Researcher: The target is small ribosomal subunit protein bS6 from Alphaproteobacteria.

Target sequence: MALYEHTVMTRQDISAQQAEALNDTIKALIEENGGVVAKIEYWGLRNLTYRVKKNRKAHYSLLAIDTPPAAMAEVERQLSINEDVLRWLTVRVEELDLELSPLLARRERERERERERGPRDDAAAEATF

Starting minibinder sequence: DQELLEEHKRDLAEAAKIEDEEERQNGLAYYYREYRRRVIALGHSQERRNRLIRKLRFQLHRIVFGDYPEEEQ

Folding the sequences together gives this model.
Amino acid sequence: MALYEHTVMTRQDISAQQAEALNDTIKALIEENGGVVAKIEYWGLRNLTYRVKKNRKAHYSLLAIDTPPAAMAEVERQLSINEDVLRWLTVRVEELDLELSPLLARRERERERERERGPRDDAAAEATF
Amino acid sequence: DQELLEEHKRDLAEAAKIEDEEERQNGLAYYYREYRRRVIALGHSQERRNRLIRKLRFQLHRIVFGDYPEEEQ
């Protein structure tokens, strides 16, 4: 078992639901091979530093993974042949950051307030999405 | 530690000059992991470690992917 930070970017013209479906596919593949995906963060459609296959933006996701190395290698293999995937980076790490990012933590609170009818205005910087 | 972040940024900049994409990404990941290890060895609280590691990750992701959400709230 090893710990990984796995970041994946998909082409801009798929939907957010399709990008999140890829994250679910990665999770399922990891779990089928004895691993765990401890955190999935979808960051939305974001600018690229330079064009990749005519994309100037990409859907950006970060996954925290605890899995056998062989399962991570199989995920990478499947990503390499997936036409929606522009780029990924996998880094083996010694501990996982399981806290939500400040921006995602605010989004989660906003969804909870909508369900509870307890509105609160947080004007945090959303420009990075 | 400010000095640690500046050293990481310099090492990433050197790795970013590698022309082969696979070799470049391997080098970038290597330095990020090394500096994460240094941060963990400092013995800070989990919250402080996470904050510093997020700054390291920000430096890496700007090179590899471009724009990256700010996590310094």

All structures and binding effects here are computed rather than measured.

How does A29E+L60F+G66K compare with the starting binder?

Modeller: It probably outperforms it, and becomes the running best. A29 only grazes the target, whereas E29 forms a salt bridge with target R87 and rests against target L89. F60 keeps the leucine's contact with that same residue. K66 retains glycine's backbone hydrogen bond to target T49, adds one to target N47 and lies along target N47, L48 and T49. The binder also shifts, reaching target Y50, V52 and K53. Charge pairing and broader loop contact plausibly help, but no single substitution can take the credit.

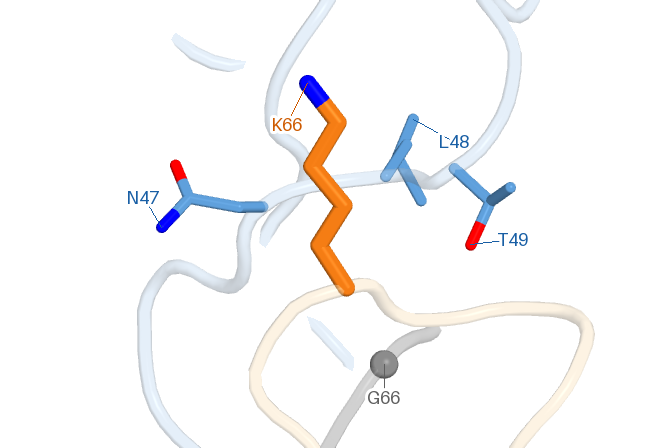
G66K beside target N47, L48 and T49, with the old binder overlaid on the new pose, the old side chain gray, the new one orange and target residues blue. These views use one predicted model apiece and draw its polar contacts as dashes; a bond that most other predictions lack is treated as absent in the text.

Researcher: In the model, does Q25E+H61D+F65H tighten or loosen the complex?

Modeller: It loosens the modelled complex greatly. In the running best, Q25 touches target R87, while binder H61 and F65 sit against target W43 and Y60. This candidate cannot be placed reliably, so its contacts are unknown. An acid and a more polar ring may suit that aromatic patch poorly.

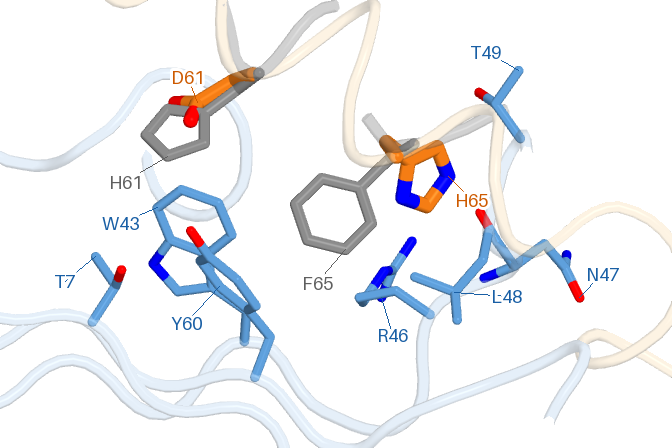
F65H+H61D overlaid on the earlier pose, near target W43, R46, L48 and Y60.

Researcher: What's the binding verdict on H8Y+V64I?

Modeller: Favorable: stronger predicted binding, so both substitutions carry forward. Position 8, in the binder's first helix, has no lasting target contact with either side chain. In the third helix, I64 hydrogen-bonds through its backbone to target T49, just as valine does. The contacts don't explain the gain.

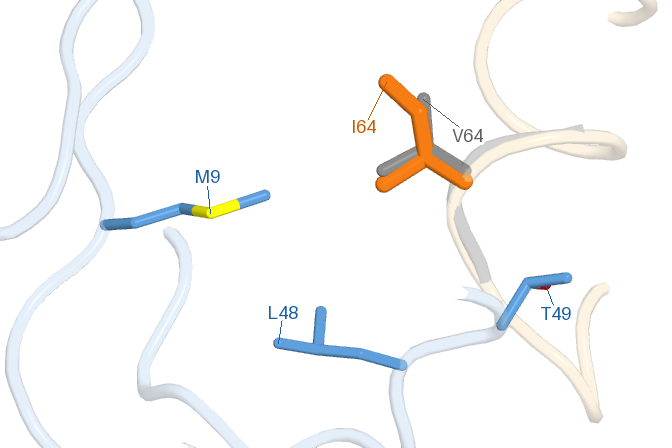
V64I beside target M9, L48 and T49.

Researcher: Does N50Y+D67F reduce affinity for the target?

Modeller: Yes, predicted affinity seems to decrease. Binder N50 hydrogen-bonds to target E95, while the tyrosine instead lies against target D97 and E99, and binder R54 loses its salt bridge to the latter. In the binder's tail, F67 reaches target L48 and Y60, where D67 makes only glancing contacts. Disturbing the polar network may cost more than the new packing returns.

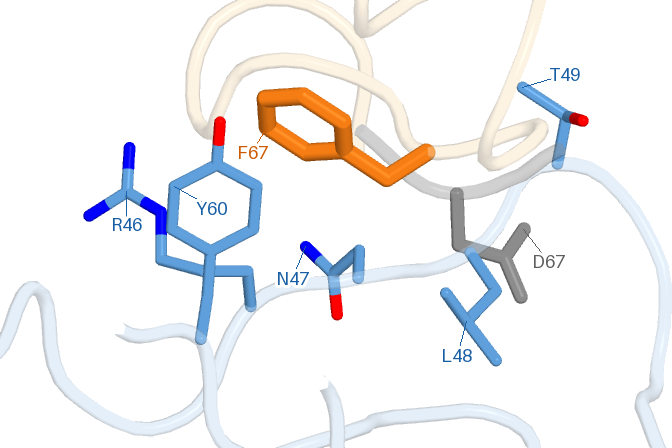
D67F near target L48 and Y60, with the old binder overlaid on the new pose.

Researcher: Is L52F+H61A worth pursuing for binding?

Modeller: No, it is predicted to bind far worse. Binder position 52 makes no stable contact either way. H61, on the third helix, nestles against target W43 and Y60 and hydrogen-bonds to the latter; alanine does none of this. Binder F65 also loses target W43. Removing the histidine is the likelier cause, though it isn't isolated.

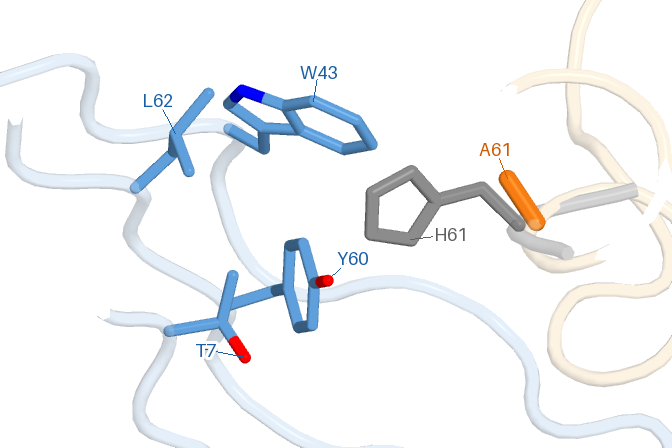
H61A beside target T7, W43, Y60 and L62.

Researcher: What is the impact of F60Y+F65Y on binding strength?

Modeller: Computed binding strength falls sharply. The tyrosine at binder position 60 still meets target L89, and the one at 65 keeps target W43, R46, L48 and Y60 while adding M9. Binder Y68 loses target P102. Those changes hardly explain so large a drop, though burying hydroxyls without hydrogen-bond partners could be costly.

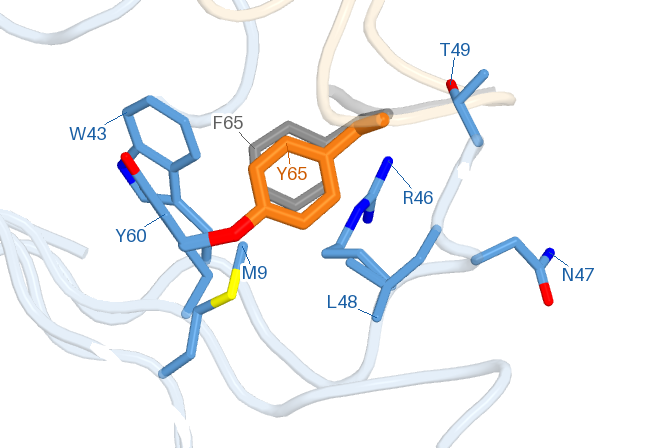
F65Y among target M9, W43, R46, L48 and Y60.

Researcher: Evaluate R36Y+E70D against the running best.

Modeller: It probably matches it, so the running best stays. On the binder's second helix, Y36 trades arginine's salt bridge with target E5 for a hydrogen bond to the backbone of target E94, still touching target V93. That exchange may be roughly even. Tail position 70 has no persistent contact with either acid.

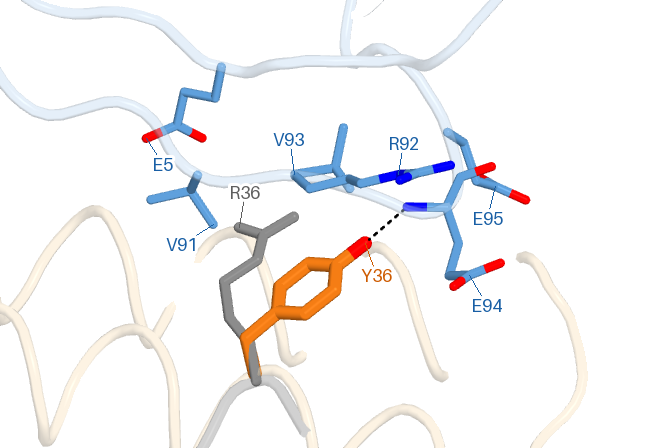
R36Y near target E5, V93 and E94.

Researcher: Does R24Y+R33S make the modelled complex tighter or looser?

Modeller: Looser, in the prediction. Binder position 24 leans on target Y50 as either residue. R33 hydrogen-bonds to the backbone of target T90, while the short serine merely brushes target V91. Lost reach may matter, but the two substitutions cannot be separated.

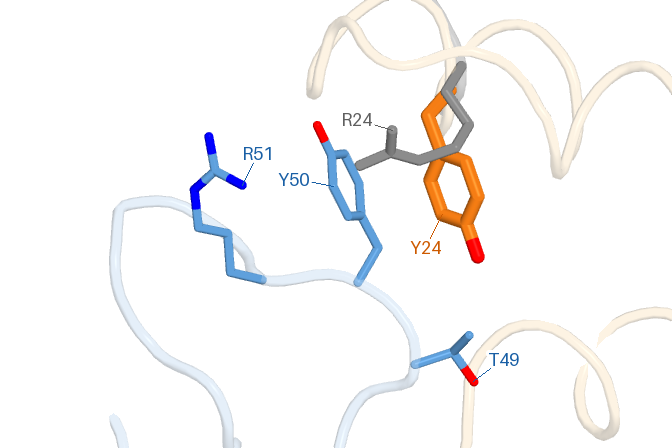
R24Y beside target T49, Y50 and R51.

Researcher: What's the verdict on K66Y+D67W+E72D?

Modeller: Very unfavorable: much weaker predicted binding. Y66 gives up lysine's backbone pairing with target N47 and engages target T49 and Y50. W67 reaches target T49 and Y60, where the aspartate has little contact, and D72 loses glutamate's salt bridge to target R109. The binder shifts, and its E21 leaves target V52 and K53. Two bulky neighbors may force the tail out of register.

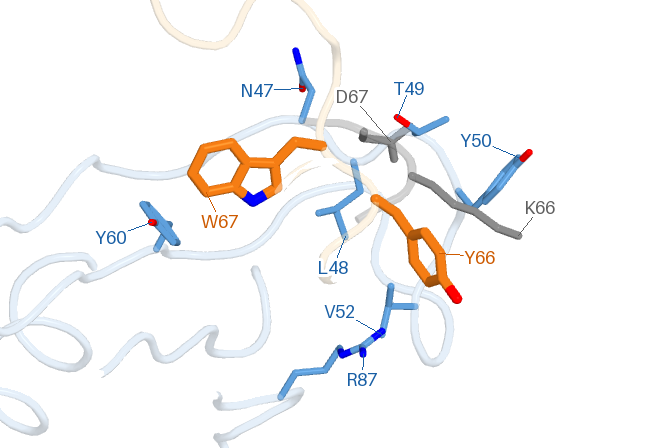
K66Y+D67W near target N47, T49, Y50 and Y60, with the old binder overlaid on the new pose.

Researcher: Does R24F+H61L+I63V lower affinity?

Modeller: Yes, predicted affinity drops steeply. F24 keeps the contact with target Y50, and V63 the backbone bond to target T49. L61 still touches target W43 and Y60 but cannot make histidine's hydrogen bond, and binder F65 again loses target W43. This suggests hydrophobic contact alone is insufficient at position 61.

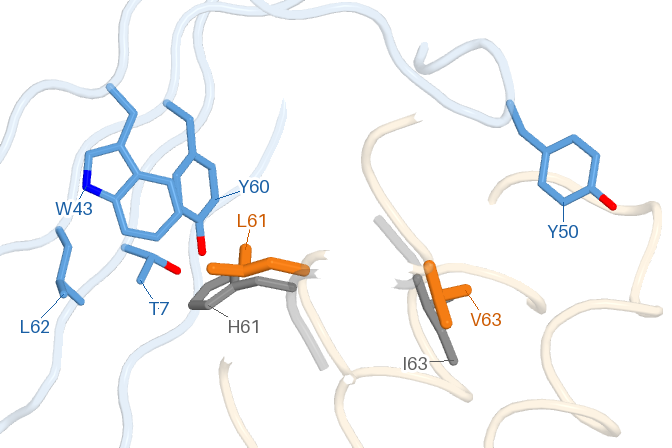
H61L+I63V near target W43, Y50 and Y60.

Researcher: Is Q46K+I63V worth pursuing?

Modeller: Not for binding, which is predicted to be about unchanged, so neither substitution is kept. Binder Q46 hydrogen-bonds to target E95, whereas lysine only skims it despite the opposite charge. V63 preserves the backbone bond to target T49. That makes I63V an unlikely source of the previous candidate's large loss.

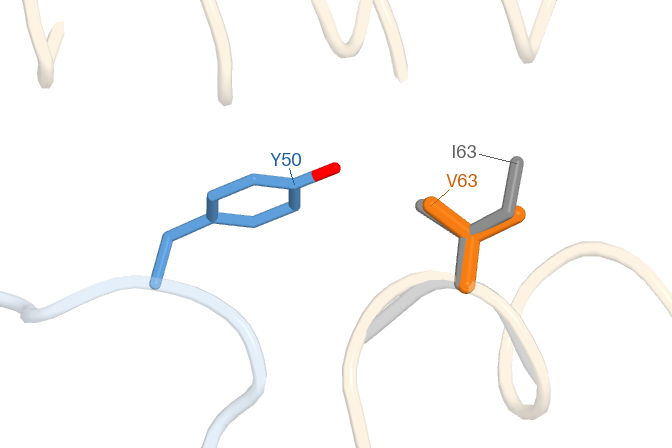
I63V beside target Y50.

Researcher: How does I40R+Q46R affect binding strength?

Modeller: Computed strength is essentially unaffected, and the running best stands. Binder I40 and Q46 already touch target E94 and E95, respectively, and the arginines form salt bridges with those same acids. Such pairs on a loop may barely repay the cost of shedding water and ordering long side chains.

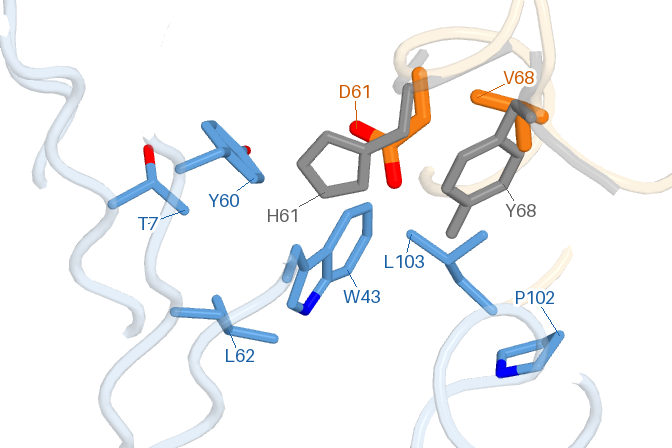
H61D+Y68V near target W43, Y60 and P102.

Researcher: And how does F58R+H61D+Y68V affect it, against that same running best?

Modeller: Computed strength decreases greatly. R58 scarcely reaches target P102, which phenylalanine rests on. D61 keeps target W43 but loses target Y60, and V68 loses tyrosine's contacts with target W43 and P102. Stripping three rings from this largely nonpolar surface probably leaves it poorly covered.

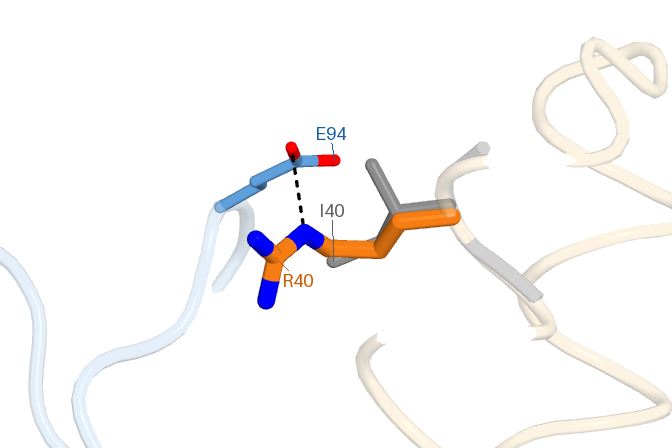
I40R beside target E94.

Researcher: How does Q25Y+I40V compare with the running best?

Modeller: It probably outperforms it, and both substitutions carry forward. On the second helix, Q25 touches only target R87. Y25 keeps that contact, spreads over target Y50 and V52, and hydrogen-bonds to the backbone of target Y50. V40 meets target E94 as isoleucine does. A ring that both packs and finds a polar partner is the likelier contributor, though it isn't tested alone.

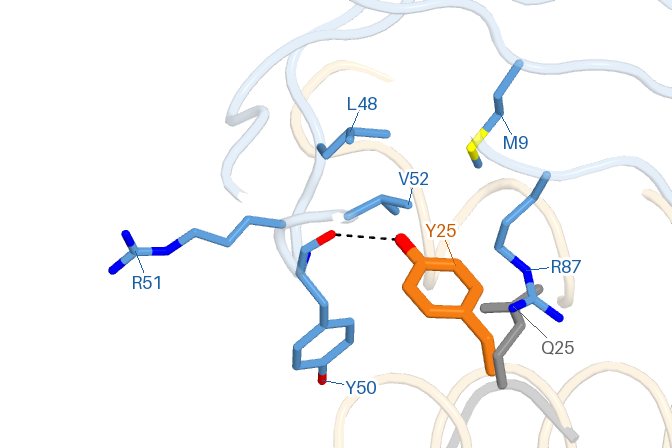
Q25Y among target Y50, V52 and R87.

Researcher: Does A16T+E22Y tighten or loosen the complex?

Modeller: Neither; the modelled complex is about as tight, and the pair is not adopted. T16 rests on target Y50 like alanine. Y22 gives up glutamate's salt bridge with target R87, perhaps tolerably because binder Y25, N26 and E29 also engage that arginine.

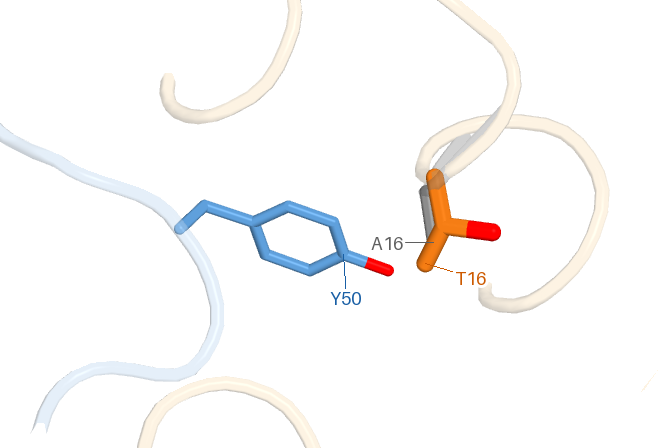
A16T beside target Y50.

Researcher: What's the binding verdict on Y32R+R36Q?

Modeller: Indifferent: no real predicted change, so the running best remains. Q36 loses the salt bridge to target E5 and touches target V91. One helical turn away, R32 replaces tyrosine's hydrogen bond to target E5 with a salt bridge, keeping target V91. The relocated charge may compensate.

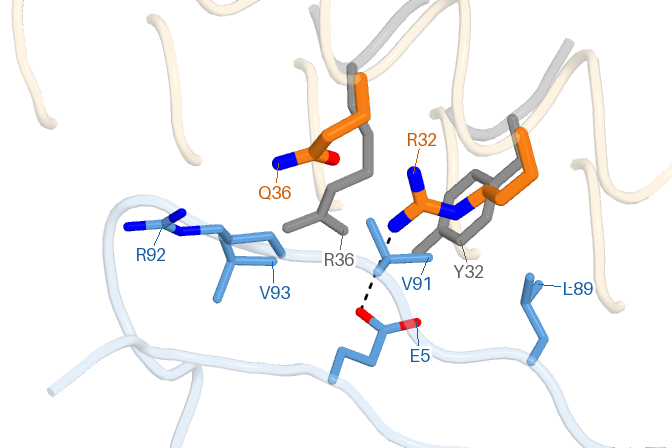
Y32R+R36Q near target E5 and V91.

Researcher: Does R57H+H61Y+I64Y reduce affinity?

Modeller: Yes, predicted affinity seems far lower. H57 abandons arginine's salt bridges with target E5 and D97 for contacts with target W43, Y60 and L62. Y61 keeps histidine's packing but lacks its hydrogen bond. Y64 retains backbone pairing with target T49 but loses target Y60. The pose shifts, taking binder A16 and Y25 off target Y50. Lost charge pairing and added bulk could both contribute.

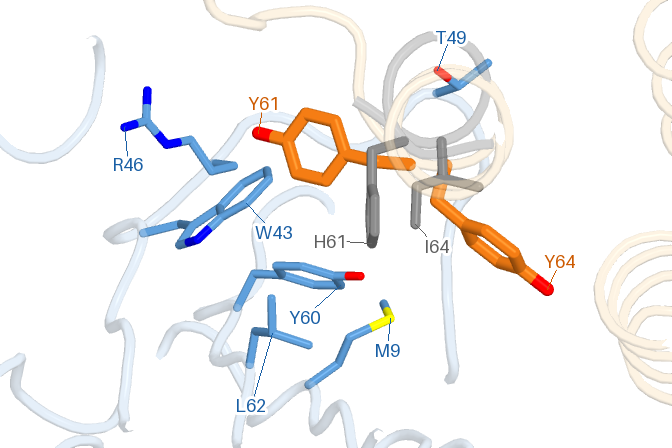
I64Y+H61Y near target W43, T49 and Y60.

Researcher: Which design is best overall?

Modeller: The one carrying H8Y+Q25Y+A29E+I40V+L60F+V64I+G66K. It is predicted to bind far better than the start, with a confidently modelled interface.

Final sequence: DQELLEEYKRDLAEAAKIEDEEERYNGLEYYYREYRRRVVALGHSQERRNRLIRKLRFQFHRIIFKDYPEEEQ

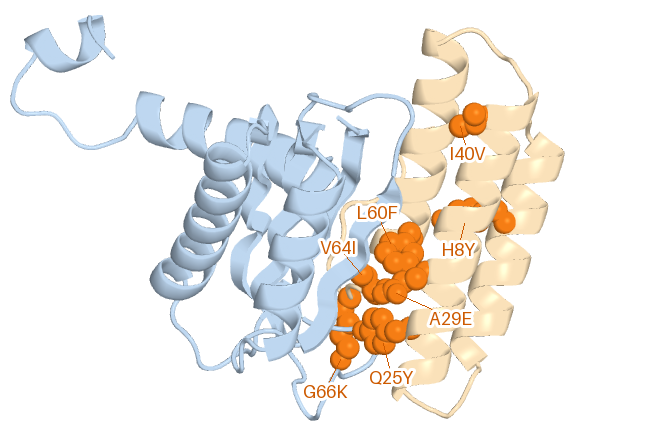
The final complex, with the target pale blue, the binder pale orange and side chains that differ from the start as orange spheres.

Researcher: What does this target want from a binder?

Modeller: The predictions favor binder H61 and F65 against target W43 and Y60, with histidine supplying both packing and a hydrogen bond. Nearby, they favor binder F58, F60 and Y68 covering target P102, L89 and W43, respectively. Binder positions 63, 64 and 66 hold target T49 and N47 through backbone bonds, while binder Y25 spans target Y50, V52 and R87. Favored charges are complementary: binder E29 faces target R87, and binder R49, R54 and R57 face the target's acidic E5, E95, D97 and E99. Extra positive charge at binder positions 40 and 46 brings no evident gain.

Because substitutions come in groups, individual preferences remain inferences. With that caution, the predictions favor avoiding replacement of binder H61 or R57, tyrosines at 60 and 65 together, and bulky aromatics at 64, 66 and 67.